Interviewer: The target is the MafI family immunity protein from Pseudomonas sp. M47T1, and its site poses a mixed problem. Greasy helix side chains sit beside acidic ones, so a binder must bury oil without stranding charge. The binder is a nanobody, and numbers run sequentially along each chain.

Target: MTVYDKIVLTFGRKFEGRLLPEILEGAMNYVGHGEARLAFEILCDHIAEHDVVITLAEYNEAIILAEEMGSNFEELPFVYIRKNLVVD

Starting binder: QVQLQESGGGLVQPGGSLRLSCAASGSTISIFLMGWYRQDPGKGRELVALITKKGTKTYAGSVKGRFTISRDNAKNTVYLEMSSLKPEDTAVYYCNAQRLTLNGDLEGFWGQGTQVTVSS

This is the structural model for those sequences.
């Protein structure tokens, strides 16, 4: 298990109660197959598609993870995710 | 331990320009996601712009095309160049530095803020 495996699982657990368990588990199962980046990218798609309300800290963590794991920012739905930020 | 100090705020006419600076001490900014946020009285803090360690920039829709974030790691400073300023841009502007630790914890630091007022 890499450090990103643990970080992505921990990040995903924050969305328990905001995403249906089956949807969340479907994304997070990719971590166990060595696909932490894919799991993260699928999770971001679900957050956008289901209009999940997220915190500013969660949004910033997602930006950092995207860069650390080499995701393409333009292919991720950050514009849509940002619409549902809880501001302080 | 990072300390952030904003400067460059002030009173400006609509359509005017300002350049905000955020000087960091205590650590290099090269390891941080850097950002600018703003807060109106009585409202929550709004994301304005982010710049990643590798230089990828993201903007709020309301400022895209008018504001530019940049970083100068050698000077340990982040900038926000603001043009075509509108009364709606009036706010306290905060600099922020964030990173993930090896344990996956989000570590973040805030500046004290600088006032920008756009008024005729």
């Amino acid at each position: 298990m890499t450090v990103y495996d643990k970080i992505v699982l921990t990040f995903g657990r924050k969305f328990e109660g905001r995403l249906l368990p089956e949807i969340l588990e479907g994304a997070m199962n990719y971590v166990g197959h060595g696909e932490a980046r894919l799991a993260f990218e699928i999770l971001c798609d679900h957050i956008a598609e289901h209009d999940v309300v997220i915190t500013l800290a969660e949004y910033n963590e997602a930006i950092i993870l995207a860069e650390e794991m080499g995701s393409n920012f333009e292919e991720l739905p950050f514009v849509y995710i940002r619409k549902n930020l809880v501001v302080d | 331990q990072v300390q952030l100090q904003e400067s460059g705020g002030g009173l400006v006419q609509p359509g005017g320009s300002l350049r905000l600076s955020c000087a960091a001490s205590g650590s290099t900014i090269s390891i941080f996601l850097m950002g600018w946020y703003r807060q109106d009285p009585g409202k929550g803090r709004e994301l304005v712009a982010l710049i990643t360690k590798k230089g990828t920039k993201t903007y709020a829709g309301s400022v895209k095309g008018r504001f530019t974030i940049s970083r100068d790691n050698a000077k340990n400073t982040v900038y926000l160049e603001m043009s075509s300023l509108k009364p709606e841009d009036t706010a306290v502007y905060y600099c922020n530095a964030q990173r993930l630790t090896l344990n996956g914890d989000l570590e973040g630091f805030w500046g004290q803020g600088t006032q920008v007022t756009v008024s005729s």

Designer: Everything here about structure and binding is inferred by computation; none of it has been observed in an experiment. In the starting model, binder L33 and L100 cover target I63, I64 and L65, while T52, K53 and K54 face target E67 and E68.

Interviewer: Take K53A+T58I+L102E+N103D. K53 makes a backbone hydrogen bond to target E67 and a salt bridge with E68. T58 grazes Y59 and R82, L102 grazes V3, and N103 touches nothing steadily. Is this mutant an upgrade?

Designer: Yes, a predicted upgrade, and it becomes the working design. A53 keeps the backbone bond but gives up the salt bridge. I58 now packs against target I63, E102 brushes V3 and I7, and D103 brushes K6. The added greasy contact at I58 may help, but four substitutions arrive together, so none earns the credit alone.

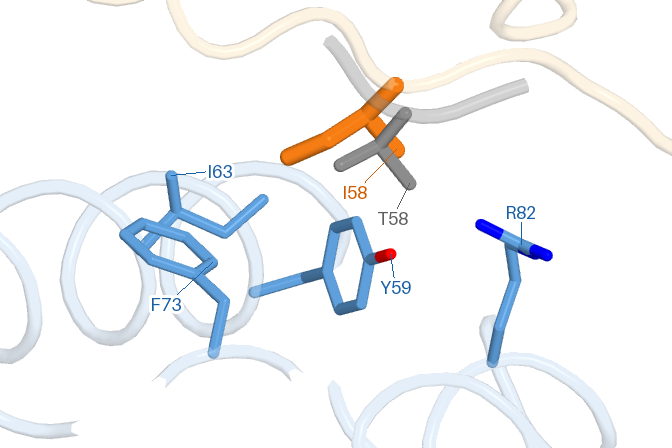
T58I beside target Y59, I63, F73 and R82, with the old side chain gray, the new one orange and the target's residues blue. These views use one predicted model apiece and draw its polar contacts as dashes; only those that persist from model to model count as bonds in the text.

Interviewer: What's the verdict on I58Q+Q98A? I58 rests on target I63, and Q98, in CDR3, packs against N60.

Designer: Favourable: predicted binding improves, and this mutant is carried forward. Q58 keeps contact with I63 and adds hydrogen bonds to target Y59 and R82. A98 only grazes I64, yet nearby L106 gains contacts with N60 and E61, and L50 with Y59. A polar side chain at 58 probably suits its polar neighbours, though the pair doesn't separate the two effects.

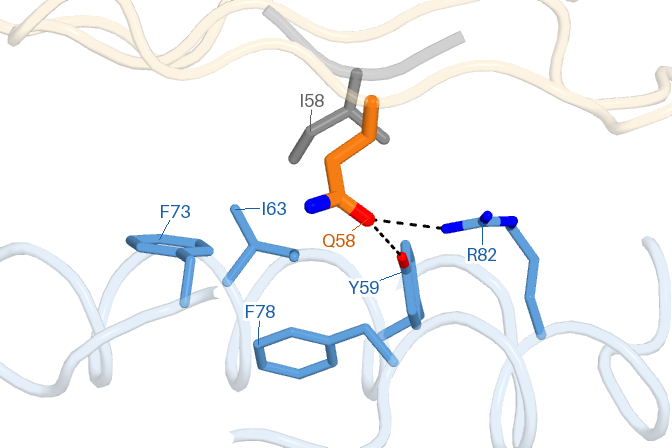
I58Q beside target Y59, I63, F73, F78 and R82.

Interviewer: Would you be able to tell me whether T52E+Y59F+N96T+R99N damages the interface? T52 contacts and hydrogen-bonds target E67, Y59 of the binder makes a backbone hydrogen bond to R82, N96 grazes N60, and R99 grazes I64.

Designer: Yes, predicted binding likely suffers, and by a large margin. The working design stays as it was. The model can't place this mutant reliably, so there are no new contacts to trust. One likely contributor is E52, which would bring negative charge towards acidic E67, but the other three substitutions could matter too.

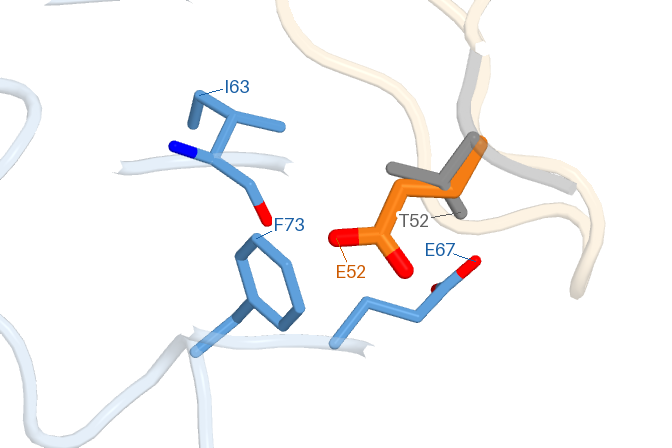
T52E laid onto the earlier design's pose, beside target I63, E67 and F73.

Interviewer: So if I introduce K54H+L100I, does binding go down? K54 contacts target E67 and makes a backbone hydrogen bond to it, while L100 packs on E61, I64 and L65.

Designer: Yes, the prediction drops a long way, and the mutant is set aside. H54 still contacts and hydrogen-bonds E67, and I100 even adds target I7. T52 and Q58 gain contact with F73, but L47 loses Y59, Q58 loses I63, and L106 loses N60. The contacts don't account for so large a fall, nor do they show which substitution drives it.

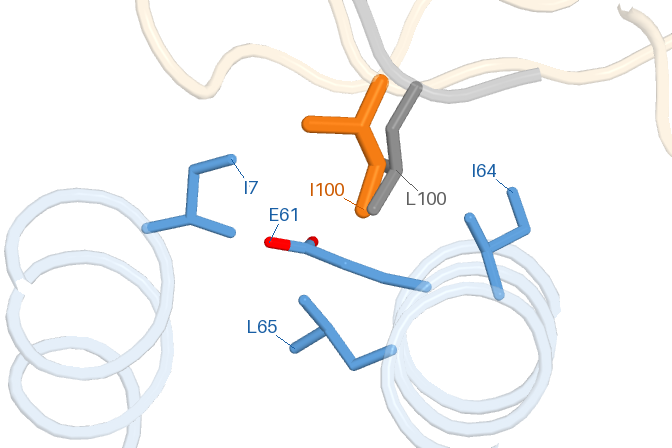
L100I beside target I7, E61, I64 and L65.

Interviewer: What happens to binding of the target when the binder carries L33R+R99K? L33 sits in CDR1 against target N60, I63 and I64; R99 just grazes I64.

Designer: Binding probably deteriorates, with a large predicted loss, so the working design is unchanged. No reliable arrangement emerges for the mutant. The likely trouble is R33, which would put a positive charge where leucine meets two isoleucines, although R99K is not tested separately.

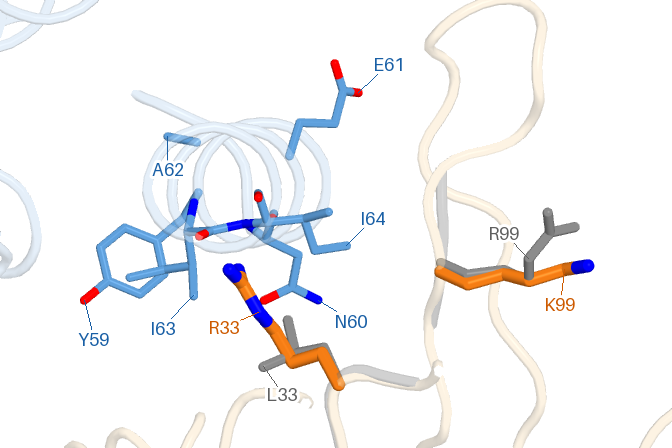
L33R and R99K laid onto the earlier design's pose, beside target Y59, N60, E61, A62, I63 and I64.

Interviewer: With respect to the target, does the L33F mutant bind more tightly than the working design? The leucine being replaced touches N60, I63 and I64.

Designer: No; predicted binding is much weaker, and L33 stays. The whole pose shifts. F33 packs on target I64 and E67 but leaves N60 and I63, while Y37 loses L56, and both L47 and L50 lose Y59. New contacts, including a salt bridge from K64 to target E74, evidently don't compensate in the prediction. Phenylalanine is greasy too, so its larger size is the likelier problem.

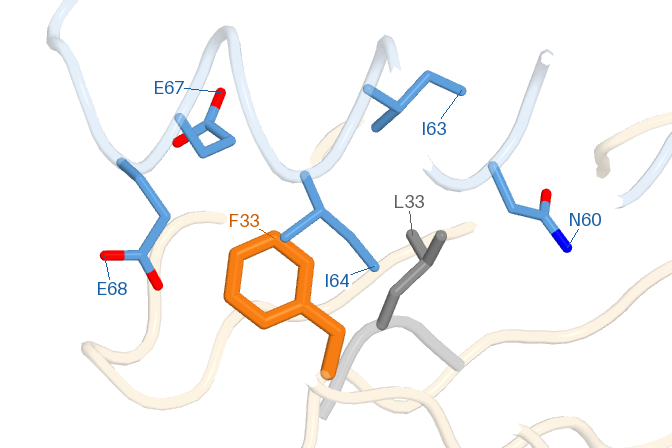
L33F beside target N60, I63, I64, E67 and E68.

Interviewer: Is E107L an upgrade? E107 lies in CDR3 and has no steady contact with the target.

Designer: No, a predicted downgrade, plain but not among the largest. The working design keeps E107. L107 doesn't touch the target either. The losses appear elsewhere: L47 comes off target Y59, and Q58 loses both its contact with I63 and its hydrogen bond to R82. The contacts don't reveal how the substitution causes this.

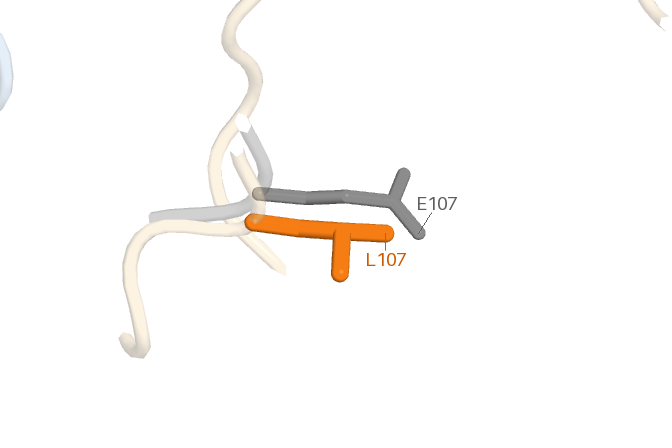
E107L, with no target residue close enough to be drawn.

Interviewer: What's the verdict on T52R+L106I? T52 contacts and hydrogen-bonds target E67; L106 packs on A57, N60 and E61.

Designer: Unfavourable, with much weaker predicted binding, so neither substitution is kept. R52 does form a salt bridge with E67, but the pose shifts. I106 moves to target I7, E61, I64 and L65, and L100 reaches Y4 and I7. Meanwhile L33 loses N60, and L47 and L50 lose Y59. Arginine's bulk at 52 may contribute, but L106I could equally be involved.

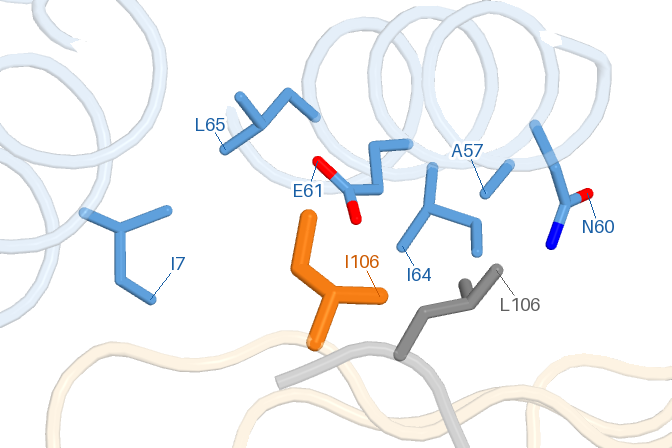
L106I beside target I7, A57, N60, E61, I64 and L65.

Interviewer: Would you be able to tell me whether T52Y+K54N damages the interface between this binder and the target? Both original residues contact E67, T52 with a hydrogen bond and K54 with one from its backbone.

Designer: Yes, predicted binding likely suffers badly, and the working design stands. Again the model offers no dependable pose. Tyrosine is much larger than threonine, and asparagine removes a positive charge near acidic E67. Either change could plausibly hurt; this mutant can't tell them apart.

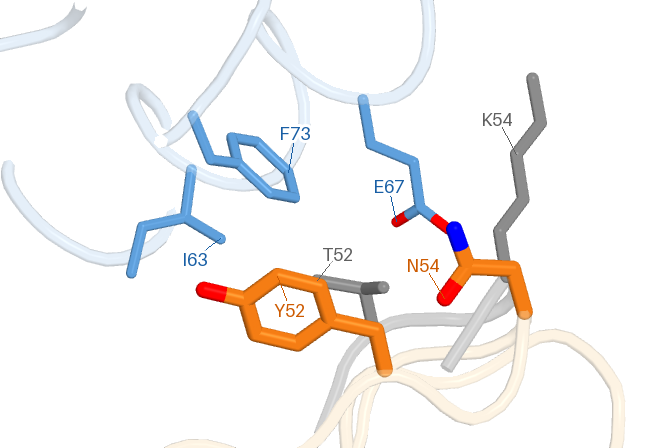
T52Y and K54N beside target I63, E67 and F73.

Interviewer: So if I introduce L33V+K54R, does binding go down? L33 covers target N60, I63 and I64, and K54 holds E67 through contact and a backbone hydrogen bond.

Designer: Yes, it drops sharply in the prediction, and the mutant is dropped. R54 still packs on E67 and hydrogen-bonds its backbone, but V33 retains only I64. Y37 loses its hydrogen bond to N60, L47 loses Y59, and Q58 loses I63. The smaller valine probably covers too little of the greasy patch, though K54R may share the blame.

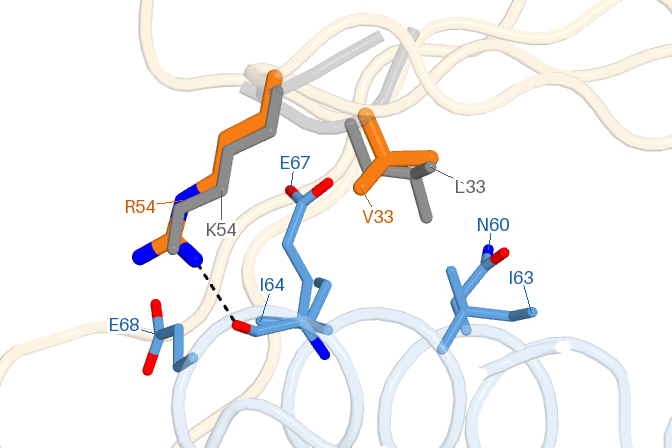
L33V and K54R beside target N60, I63, I64, E67 and E68.

Interviewer: What happens to binding of the target when the binder carries K57T? K57 is in CDR2 but makes no steady contact.

Designer: Binding probably stays level, so K57 remains in the working design. T57 makes no steady contact either. That fits a position where the lysine's charge isn't doing much for the modelled interface.

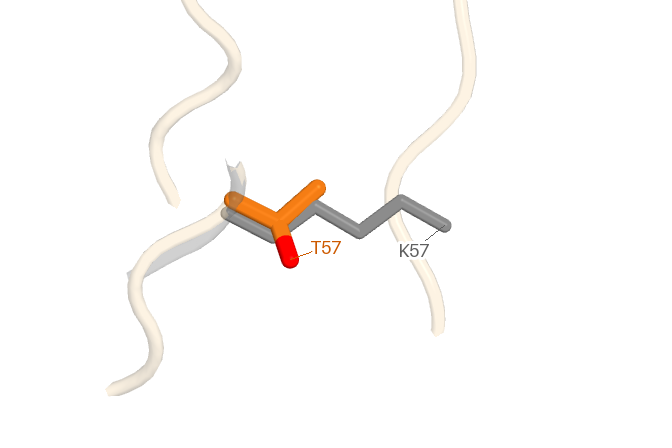
K57T, with no target residue close enough to be drawn.

Interviewer: With respect to the target, does the A53V+Y59F mutant bind more tightly than the working design? A53 makes a backbone hydrogen bond to target E67, and the binder's Y59 makes one to R82.

Designer: No, predicted binding is essentially unchanged, and the working design is retained. V53 and F59 keep those same backbone bonds. Since neither bond relies on a side chain, the result is unsurprising: the slightly larger valine and the missing tyrosine hydroxyl appear to be tolerated together.

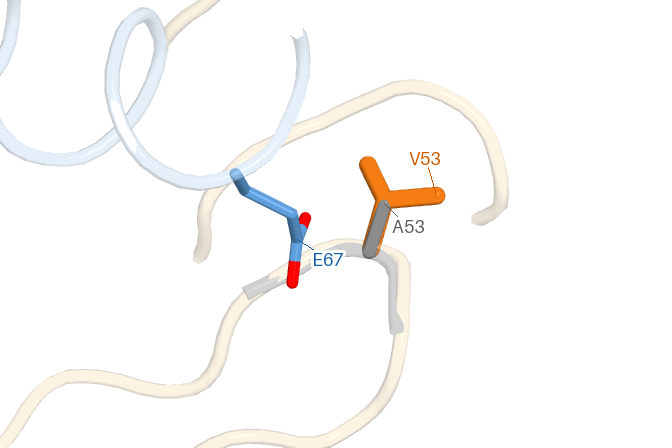
A53V beside target E67.

Interviewer: Is T56G an upgrade? T56 packs against target F73 from CDR2.

Designer: Yes, a predicted upgrade, and G56 enters the working design. Glycine only grazes E67, F73 and E74. At another part of the interface, Y37 gains target V87, and R45 gains contact with D88 and a backbone hydrogen bond to it. In exchange, Y37 loses its hydrogen bond to N60, L47 loses Y59, and A53 loses its bond to E67. The new contacts at V87 and D88 may outweigh those losses, but the model doesn't show why a change at 56 brings them.

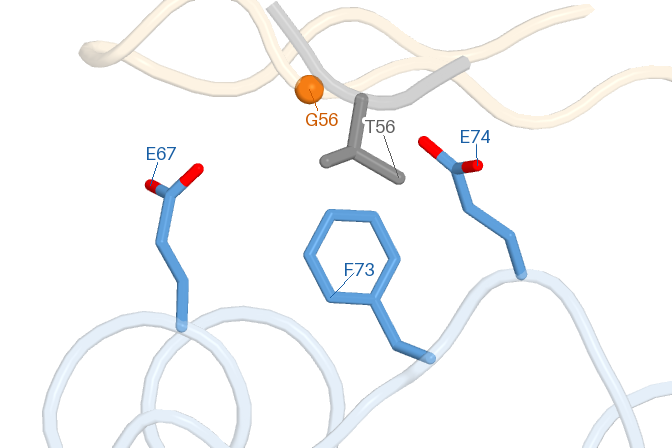
T56G beside target E67, F73 and E74.

Interviewer: What's the verdict on L33K? The leucine still packs on N60, I63 and I64.

Designer: Unfavourable, with much weaker predicted binding; L33 is kept. K33 still touches N60 and I64 but loses I63. Y37 regains its hydrogen bond to N60, and A53 and K54 regain backbone bonds to E67, while Y37 and R45 come away from V87 and R45 also leaves D88. A charged side chain against this greasy patch is the likely cost.

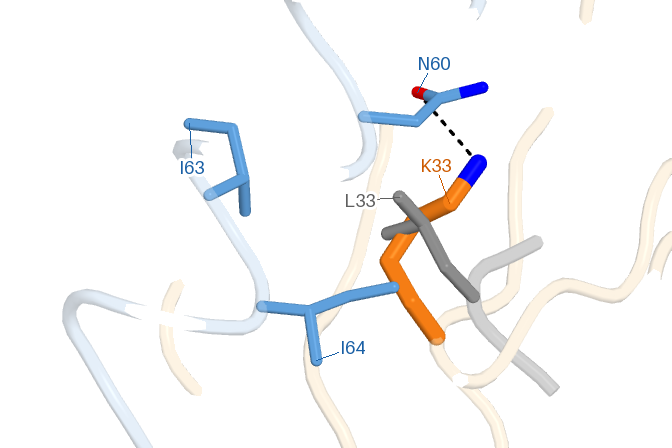
L33K beside target N60, I63 and I64.

Interviewer: Would you be able to tell me whether Y59L+N96L damages the interface? The binder's Y59 now grazes R82, and N96 grazes N60.

Designer: Yes, predicted binding likely suffers, heavily, so both residues stay. L59 and L96 graze the same target residues as before. Elsewhere, R45 loses V87 and its salt bridge with D88, and Y37 loses V87, while Y37, K54 and L100 gain contacts with N60, E67 and L65 respectively. The lost charge pairing may matter, but the contacts don't trace it to either substitution.

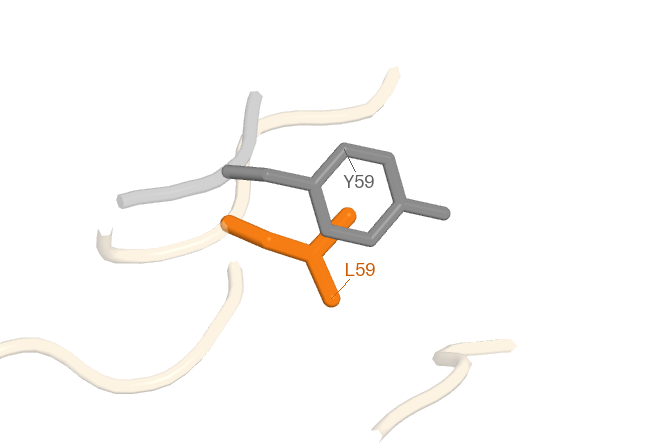
Y59L, with no target residue close enough to be drawn.

Interviewer: So if I introduce G56L+L100V, does binding go down? G56 only brushes E67, F73 and E74; L100 packs on E61 and I64.

Designer: Yes, it drops far in the prediction, and the working design doesn't change. The binder's new L56 packs on target F73, and V100 reaches I7, E61, I64 and L65. Backbone bonds from A53 and K54 to E67 return too. But Y37 and R45 lose V87, and R45 loses its backbone bond to D88. More local greasy contact isn't enough here, and the cause can't be assigned to one substitution.

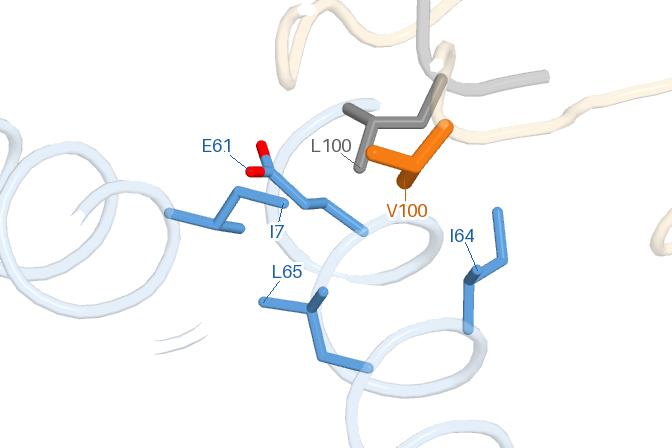
L100V beside target I7, E61, I64 and L65.

Interviewer: What happens to binding of the target when the binder carries G55Y+N96L? G55 grazes E67, and N96 grazes N60.

Designer: Binding probably deteriorates, again by a large predicted margin, and the mutant is not adopted. Y55 and L96 still only graze those residues. L33 loses N60, while Y37 and R45 lose V87; gains at N60, E67 and L65 don't rescue the prediction. The bulky tyrosine may be awkward in place of glycine, but N96L is a confounder.

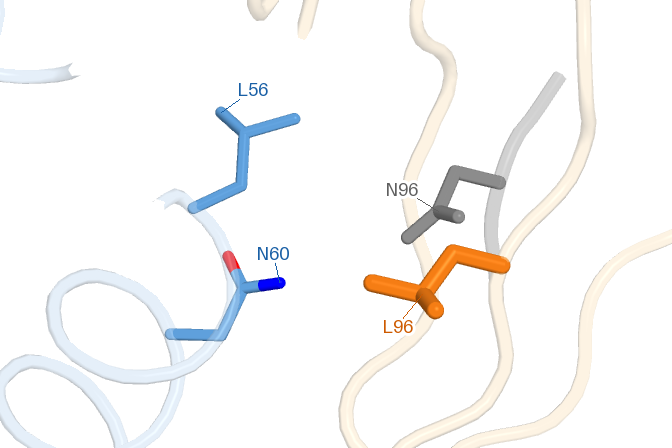
N96L beside target L56 and N60.

Interviewer: With respect to the target, does the T52Y mutant bind more tightly than the working design? T52 hydrogen-bonds E67 and packs on both E67 and F73.

Designer: No; predicted binding is much weaker, and T52 remains. Y52 packs on I63, E67 and F73, but the hydrogen bond to E67 is gone. R45 also loses its contact, backbone bond and salt bridge with D88. Here the substitution stands alone, so the fall belongs to it; tyrosine's greater size is a likely reason.

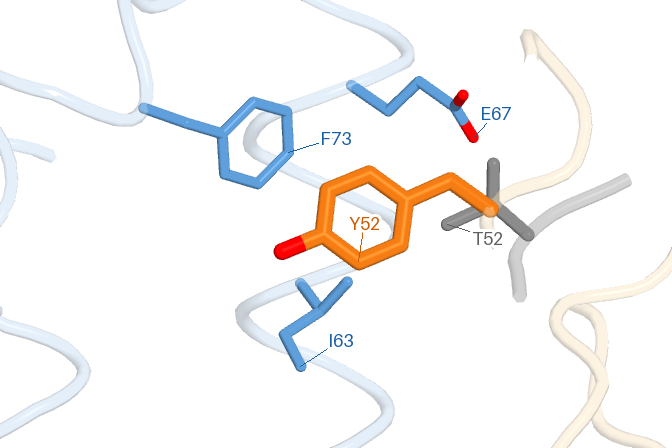
T52Y beside target I63, E67 and F73.

Interviewer: Is G56I+L106Y an upgrade? G56 grazes E67, F73 and E74, while L106 packs on A57 and N60.

Designer: Yes, a predicted upgrade, and both substitutions join the working design. I56 packs on target F73. Y106 keeps A57 and N60, adds E61, and hydrogen-bonds N60. A53 and K54 regain backbone bonds to E67, though T52 and Q58 lose interactions with F73, and L47 loses R82. Tyrosine probably suits this mixed spot by combining an aromatic face with a polar group, but the gain belongs to the pair.

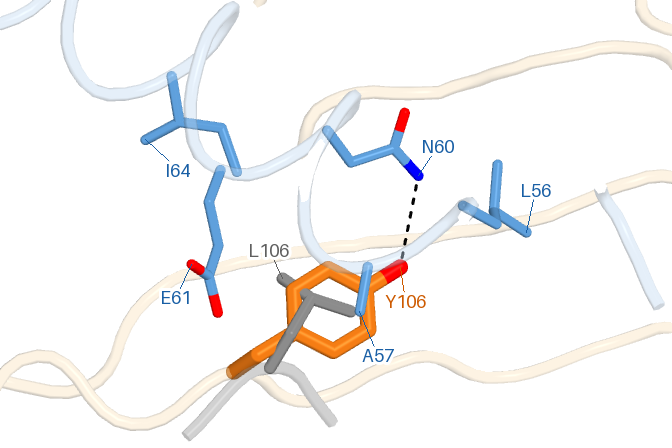
L106Y beside target L56, A57, N60, E61 and I64.

Interviewer: Which design is best overall?

Designer: That last mutant. It is predicted to bind far better than the start, with a confidently modelled interface.

Final binder: QVQLQESGGGLVQPGGSLRLSCAASGSTISIFLMGWYRQDPGKGRELVALITAKGIKQYAGSVKGRFTISRDNAKNTVYLEMSSLKPEDTAVYYCNAARLTEDGDYEGFWGQGTQVTVSS

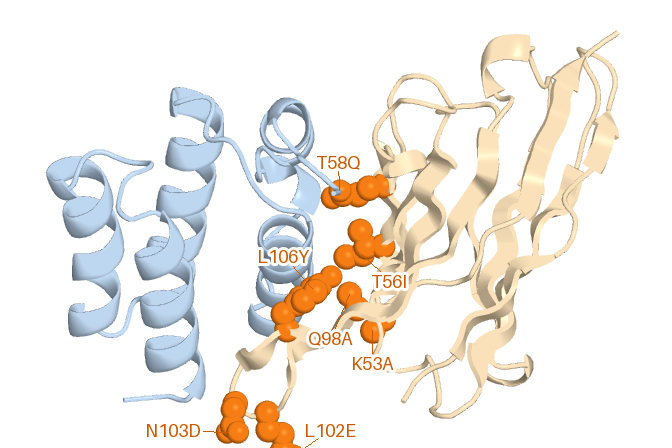
The whole final complex, with the target pale blue, the binder pale orange, and side chains that differ from the start as orange spheres.

Interviewer: So what does this target want from a binder?

Designer: The predictions favor leucine at 33, against N60, I63 and I64. Phenylalanine and lysine each fail there alone; arginine and valine fail in combinations. At 52 they favor a small polar threonine facing E67: tyrosine fails alone, and glutamate and arginine fail in company. K54 also serves E67, but its replacements were never isolated.

In CDR3, L100 covers E61, I64 and L65, and its isoleucine and valine versions fail only alongside other changes. Tyrosine at 106 looks promising for A57, N60 and E61, and glutamine at 58 for Y59 and R82, though both arrived with partners.

Position 56 resists a simple rule. Glycine helps alone, isoleucine helps beside Y106, and leucine fails beside V100. Positions 53 and 57 seem forgiving. The binder's Y59 tolerates phenylalanine, but leucine there fails together with N96L.

R45, never altered, meets D88 with opposite charge, and Y37 and W110 cover L56 and V87. It seems wise to preserve that edge and to avoid charge at 33 or bulk at 52. Even E107, which touches nothing, is predicted to be costly to replace with leucine. A new local contact is no guarantee of a better design.